User: What is the target, and where does the nanobody sit on it?

Expert: It is a cyanobacterial protein, possibly a single domain of one. The site is a largely hydrophobic surface formed by helix and strand residues, with charged side chains nearby.

User: The target sequence is MLTSLLEQQWEGKYVLTLSFDSPFISLETWQEKQEKIAKFFGPDLEVNISQPQEKVVLINLISQLALP

The starting nanobody is QVQLVESGGGSVQAGGSLRLSCAASGYTDSIIAVAWFRQAPGKGDERVAVIIRRTGRTNYADSVKGRFTISQDNAKNTVYLQMNSLKPEDTALYYCASRDDDPGEGVTINWGQGTQVTVSS

Predicted complex (target, then binder):
């Protein structure tokens, strides 16, 4: 379940962070979706998926291009 | 579940304009983002534009920047693609997709059926 959505600019990059409560879905399952998620949100995006806490998943969508 | 229905496709001469609509129904509050894709014969799918529902932030493929505009009307649960300065290379089946929050499956995807756009010279 999506709990927050945060936009930031960091070192000339645009970063969108999606935070989920993920009690039923493993980190490995999220990582398997990684390429499809990147293609959906934009060209040339880097996706970083991590689990900072048990049952919490972060998806970072990072633009490799300068922000407009 | 979210259902998506596209409309607004058709034939137009090069230089012309069309506006596509992607109407969403069902659990539309679950929508994180909506994107337009296109598929030309013999080519893979291309993500043309995306809009993030909560923020209105957009991103475009380089091939359409400056010519296409994605927008949303959340009161009508509809996303639009305004296509200006159309070229024959824009000829494709255009379809929308949503990425949706699903507590049991994480982030899921729903696809529309598509609407044909044909640009003649």
């Amino acid at each position: 379940m999506l709990t927050s959505l945060l936009e930031q600019q960091w070192e000339g990059k645009y970063v969108l962070t999606l935070s989920f409560d993920s009690p039923f879905i493993s980190l490995e399952t999220w990582q398997e979706k990684q390429e499809k998620i990147a293609k959906f949100f934009g060209p040339d995006l880097e996706v970083n998926i991590s689990q900072p806490q048990e049952k919490v998943v972060l998806i970072n969508l990072i633009s490799q291009l300068a922000l407009p | 579940q979210v259902q998506l229905v596209e409309s607004g496709g058709g034939s137009v001469q090069a230089g012309g304009s069309l506006r596509l609509s992607c109407a969403a129904s069902g659990y539309t509050d679950s929508i994180i983002a909506v994107a337009w894709f296109r598929q030309a014969p013999g080519k893979g799918d291309e993500r043309v534009a995306v809009i993030i529902r909560r923020t209105g932030r957009t991103n475009y493929a380089d091939s359409v920047k400056g010519r296409f505009t994605i927008s949303q009307d959340n009161a009508k649960n509809t996303v639009y693609l305004q296509m200006n300065s159309l070229k024959p290379e824009d000829t494709a089946l255009y379809y929308c997709a949503s990425r949706d929050d699903d507590p049991g499956e994480g982030v899921t995807i729903n696809w529309g059926q598509g609407t044909q756009v044909t640009v003649s010279s």

Expert: Numbering runs sequentially along each chain, without an antibody scheme. All structures and binding outcomes here are computed predictions, not measurements.

User: How does Ile52Thr/Ser98Ile/Gly106Arg stack up against the start?

Expert: Behind it in predicted binding, so the start stays. In CDR2, Ile52 had rested on target Leu16 and Phe41, while the two CDR3 residues only grazed the target. The mutant has no reliable pose, so a cost from losing that hydrophobic contact is only an inference.

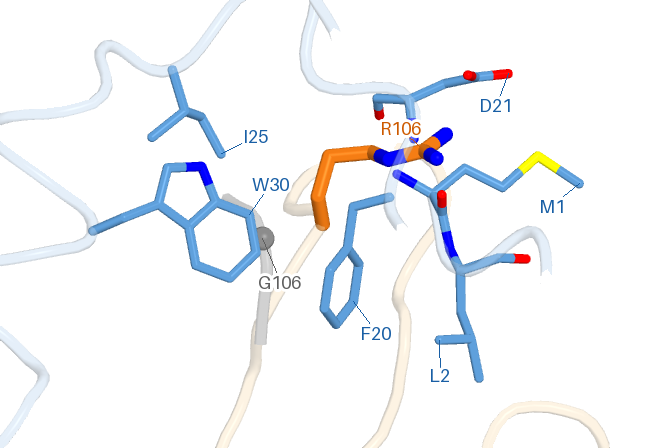
Gly106Arg overlaid on the earlier pose near target Ile25 and Trp30, with the old side chain gray, the new one orange and target residues blue. These views use one predicted model apiece and draw its polar contacts as dashes; a bond that most other predictions lack is treated as absent in the text.

User: Does Ser98Val/Pro103Tyr/Ile109Arg, all in CDR3, attach better?

Expert: No, it is predicted to attach less well. Ile109 had lain against target Phe40, and Pro103 had brushed target Met1 and Phe24. No dependable pose emerges to show which change matters.

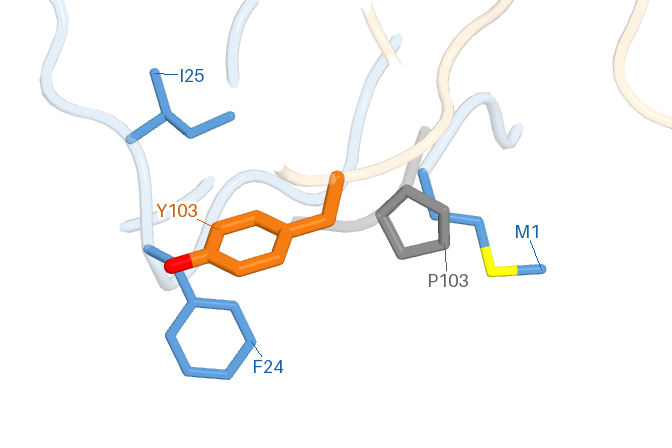
Pro103Tyr overlaid on the earlier pose near target Met1, Phe24 and Ile25.

User: Evaluate the effect of Arg54Lys/Arg99Val on affinity.

Expert: Predicted affinity increases greatly, making this the best design so far. In CDR3, Val99 keeps arginine's contact with target Phe40, which binder Ala33 and Ala97 now also reach. In CDR2, Lys54 gives up contact with target Leu5. Removing a charge beside an aromatic ring plausibly helps, though neither change is isolated.

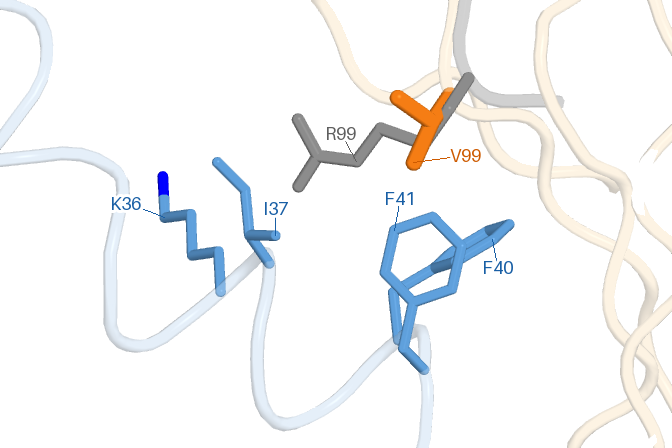
Arg99Val near target Ile37, Phe40 and Phe41.

User: Up, down or flat for Val34Met/Lys54Leu/Glu105Leu/Val107Leu?

Expert: Down, as predicted, so it is dropped. Leu54 reaches target Leu5, and Leu107 in CDR3 adds target Ile59. Position 105 keeps its backbone hydrogen bond to target Lys33, and position 34 in CDR1 remains peripheral. These contacts don't explain the decline.

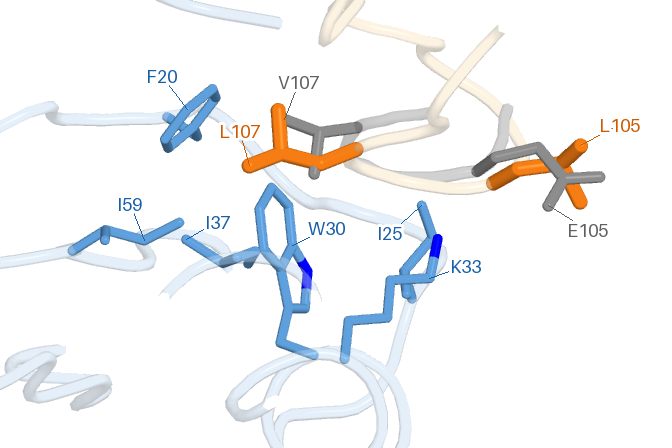
Val107Leu/Glu105Leu near target Phe20, Trp30, Lys33 and Ile59.

User: Does Thr55Val/Val99Met/Val107Ala/Ile109Asp do anything to binding?

Expert: Yes, it weakens predicted binding and is not kept. Met99 adds target Ile37 and Phe41, and Val55 shifts from target Leu5 to Glu7. But Ala107 loses valine's hold on target Phe20, Trp30, Ile37 and Lys33, and Asp109 only skims target Lys36. Alanine is probably too small for that hydrophobic patch.

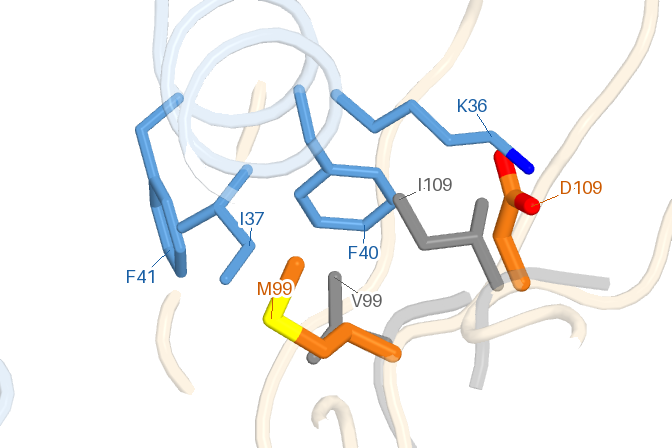
Val99Met/Ile109Asp near target Lys36, Ile37 and Phe40.

User: How does Ala35Leu/Ile52Arg/Ala97Val/Gly104Leu compare with the best design so far?

Expert: Far behind in the prediction, with no trustworthy pose. Both alanines had sat against target Phe40, where larger side chains may crowd. Arg52 would also bring charge to target Leu16 and Phe41.

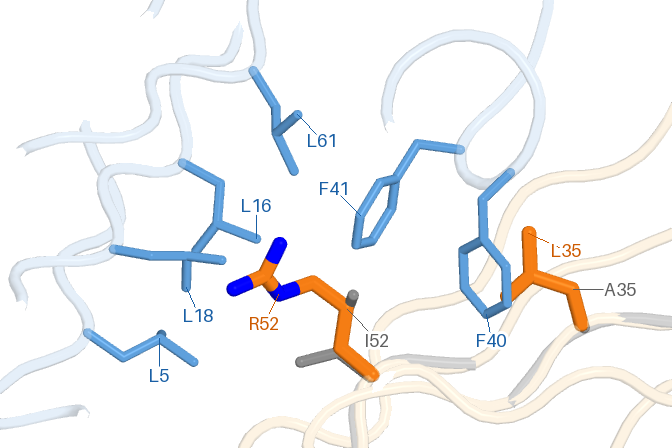
Ile52Arg/Ala35Leu overlaid on the earlier pose near target Leu16, Phe40 and Phe41.

User: Does the nanobody attach better after Ile32Thr/Asp101Asn?

Expert: No, it is predicted to attach far less well, and its placement becomes uncertain. Ile32 in CDR1 had covered target Leu2 and Phe20. Asp101 in CDR3 had touched target Met1 and hydrogen-bonded to the target's Leu2 backbone. Altering both may loosen the grip on the target's N-terminus.

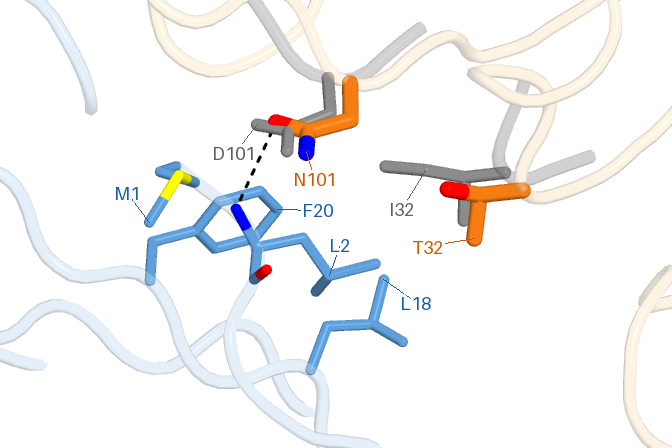
Asp101Asn/Ile32Thr near target Met1, Leu2 and Phe20.

User: What does Asp29Tyr/Lys54Glu/Val99Phe do to affinity?

Expert: Predicted affinity increases, and this becomes the best design so far. Phe99 extends beyond target Phe40 to Ile37 and Phe41, and binder Ile109 also meets target Phe40. Tyr29 in CDR1 makes no lasting contact, and Glu54 only grazes target Leu5. Fuller hydrophobic coverage is a plausible cause, but it isn't isolated.

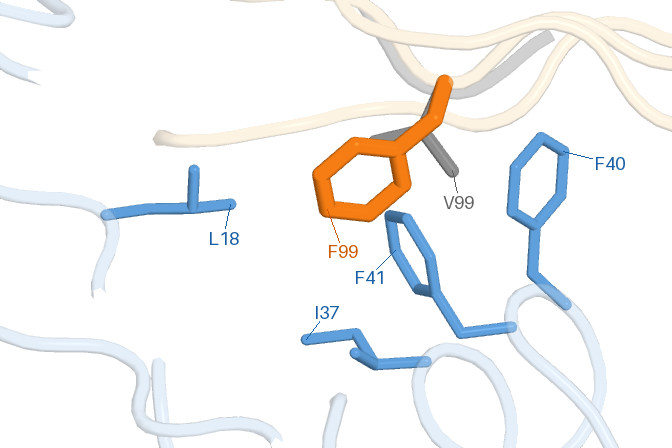
Val99Phe near target Ile37, Phe40 and Phe41.

User: Up, down or flat for Val34Leu/Thr55Leu/Asn59Leu/Phe99Leu?

Expert: Up, in the prediction, so all four carry forward. In CDR2, Leu55 touches target Leu5 as well as Glu7, and Leu59 settles against target Leu45. Leu99 keeps both target phenylalanines, while Leu34 stays marginal. Framework Arg47 gains a salt bridge to target Asp44. The CDR2 leucines may help by widening the hydrophobic footprint.

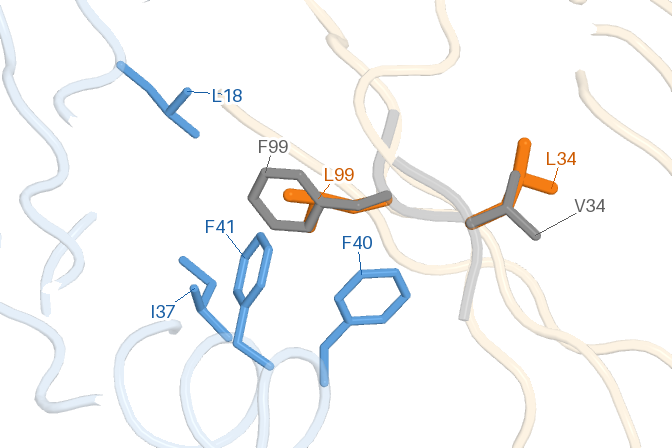
Phe99Leu/Val34Leu near target Ile37, Phe40 and Phe41.

User: Does Asp101Ile/Thr108Asp affect binding at all?

Expert: Yes, predicted binding weakens, so it is set aside. Asp108 in CDR3 gains salt bridges to target Lys33 and Lys36. However, Ile101 cannot hydrogen-bond through its side chain to target Leu2, and binder Glu105 and Val107 lose their backbone bonds to target Lys33. The new charge pairs apparently don't compensate.

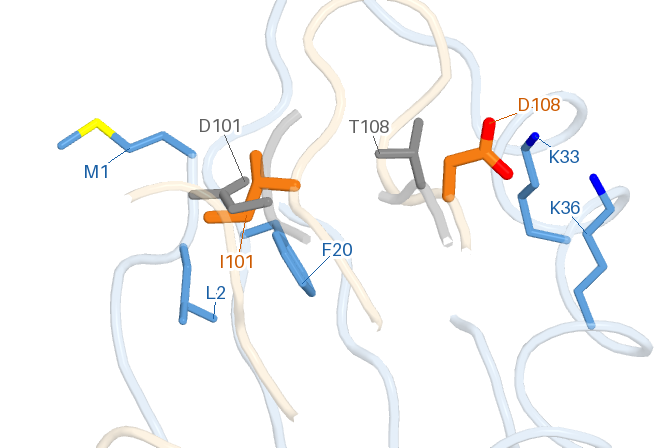
Asp101Ile/Thr108Asp near target Leu2, Lys33 and Lys36.

User: Where does Ala33Phe/Leu59Ile stand against the best design so far?

Expert: Behind it in modelled binding. Phe33 in CDR1 adds target Leu16, Leu18 and Leu61, but Ile59 nearly lets go of target Leu45. Binder Phe37, Arg47 and Val50 lose contacts along target Lys39 to Gly42, suggesting that the bulky ring displaces its neighbours.

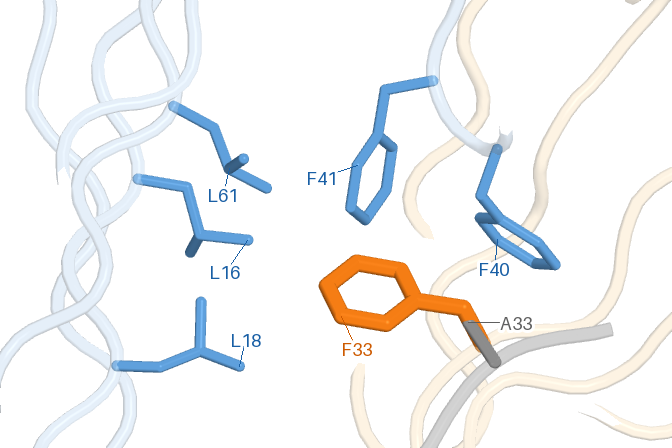
Ala33Phe near target Leu16, Leu18, Phe41 and Leu61.

User: Does Ala35Tyr/Arg57Gln/Asp102Asn attach better?

Expert: No, far less well by prediction. Tyr35 hydrogen-bonds to the target's Phe41 backbone, while binder Arg47 loses its bond there. In CDR2, Gln57 forfeits arginine's salt bridge to target Glu7 and its contact with target Tyr14. Framework Asp45 loses its bridge to target Lys39, and position 102 was already peripheral. Crowding and lost charge pairs may both contribute.

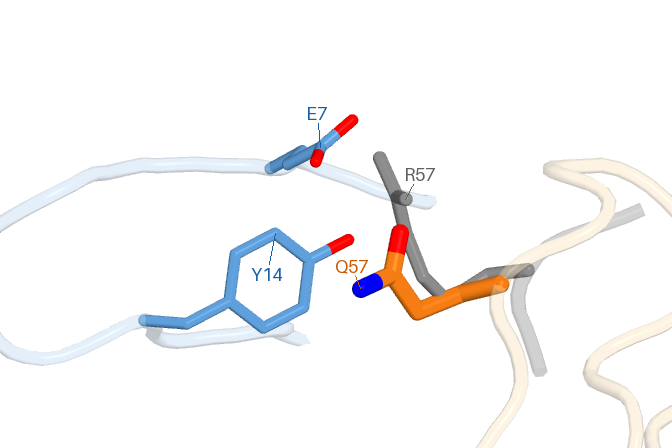
Arg57Gln near target Glu7 and Tyr14.

User: Evaluate Ala33Met/Arg57Asn/Ala97Asp for affinity.

Expert: Computed affinity decreases sharply. Met33 trades target Phe40 for Leu61, and Asn57 offers target Glu7 a hydrogen bond in place of a salt bridge. Asp97 puts a carboxylate against target Phe40, probably an unfavorable setting for a charge. The bridge to target Lys39 disappears again.

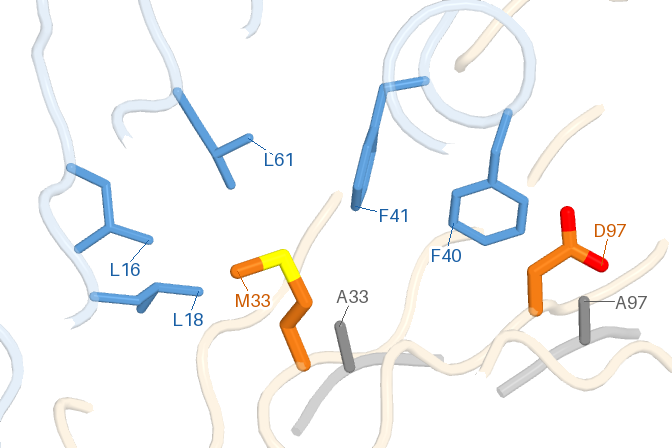
Ala33Met/Ala97Asp near target Phe40, Phe41 and Leu61.

User: Up, down or flat for Val50Trp/Ile52Tyr/Val107Glu?

Expert: Far down in the prediction, with no settled pose. Val50 and Ile52 had both touched target Phe41, where two large rings may not fit. Glu107 would bring charge to the patch around target Trp30.

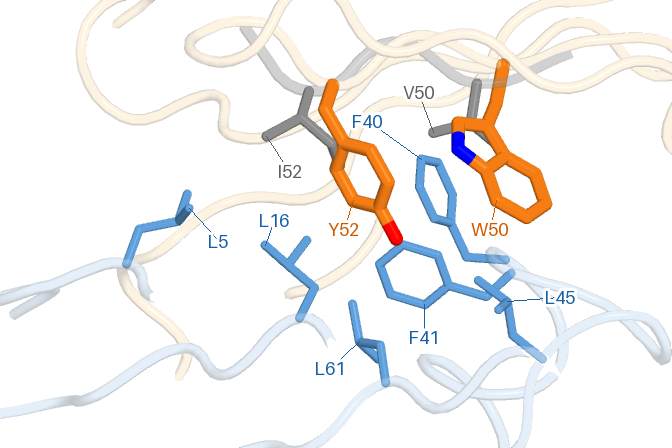
Ile52Tyr/Val50Trp overlaid on the earlier pose near target Leu16 and Phe41.

User: Does Leu55Thr/Asp101Asn make any difference to binding?

Expert: Yes, it is expected to weaken it, so the best design so far stands. Thr55 keeps target Leu5 but loses Glu7. Asn101 preserves the hydrogen bond to target Leu2 but loses Met1, and binder Glu105 drops its backbone bond to target Lys33. Aspartate's charge may suit the nearby N-terminus, though position 55 changes too.

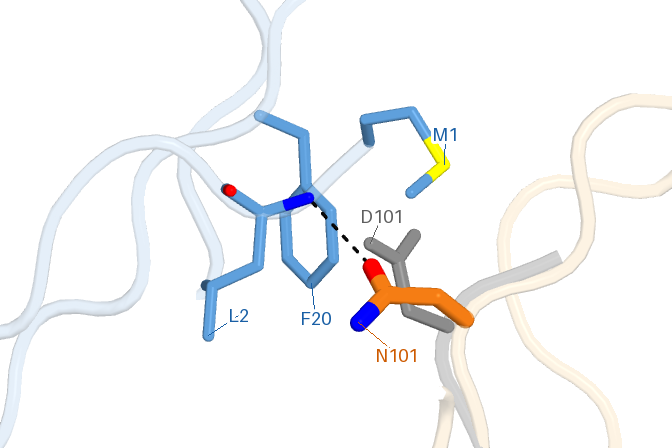
Asp101Asn near target Met1, Leu2 and Phe20.

User: How does Leu59Ile/Gly104Phe/Val107Leu/Ile109Lys measure up?

Expert: Its predicted binding is behind the best design so far. Phe104 reaches target Phe24, and Leu107 adds target Ile59. But binder residue 59 moves from target Leu45 to Leu67, and Lys109 loses contact with target Lys36, perhaps through repulsion. The bridge to target Lys39 also goes.

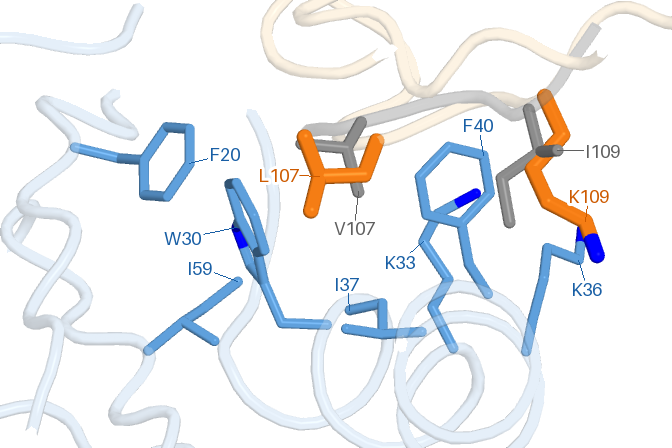
Val107Leu/Ile109Lys near target Trp30, Lys36 and Phe40.

User: Is attachment better with Leu34Pro/Gly106Arg?

Expert: No, it is predicted to be poorer. Arg106 lies against target Met1, Ile25 and Trp30, where glycine made little contact. Yet binder Glu105 loses its salt bridge to target Lys33, and binder Ala33 leaves target Phe40. Pro34 remains marginal but may distort the neighbouring backbone.

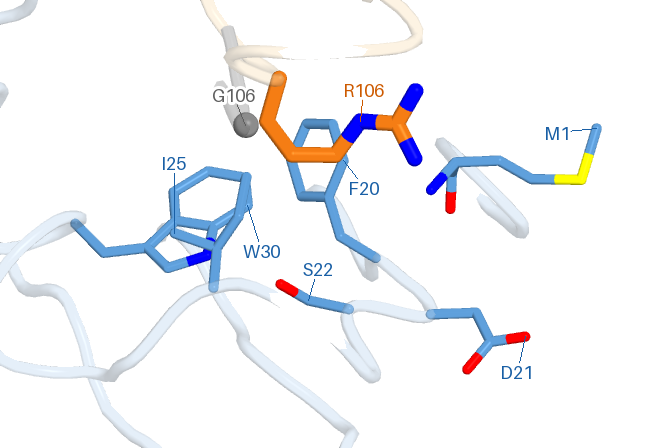
Gly106Arg near target Met1, Ile25 and Trp30.

User: Which design is best overall?

Expert: The one carrying Asp29Tyr/Val34Leu/Arg54Glu/Thr55Leu/Asn59Leu/Arg99Leu. It is predicted to bind far better than the start, with a confidently modelled interface.

Its sequence is QVQLVESGGGSVQAGGSLRLSCAASGYTYSIIALAWFRQAPGKGDERVAVIIRELGRTLYADSVKGRFTISQDNAKNTVYLQMNSLKPEDTALYYCASLDDDPGEGVTINWGQGTQVTVSS

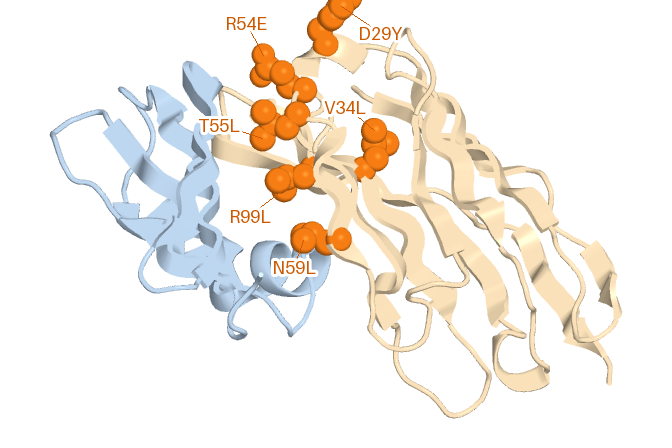
The final complex, target pale blue and binder pale orange, with side chains that differ from the start as orange spheres.

User: What does this target want from a binder?

Expert: The predictions favor a snug hydrophobic surface around target Phe40 and Phe41: alanines at binder positions 33, 35 and 97, Val50, Ile52, and an uncharged residue such as leucine at 99. Binder Ile32 and Val107 cover the patch around target Phe20, Ile109 meets target Lys36 and Phe40, and Leu55 and Leu59 reach target Leu5 and Leu45.

They also favor keeping the polar anchors. Binder Asp45, Arg47, Arg57 and Glu105 pair with target Lys39, Asp44, Glu7 and Lys33, respectively. Binder Asp101 bonds to the target's Leu2 backbone, and the CDR3 backbone bonds to target Lys33.

Because changes come in groups, individual preferences remain inferences. The predictions disfavor enlarging the three alanines, putting charge on the hydrophobic patches, and gaining new contacts at the expense of those anchors.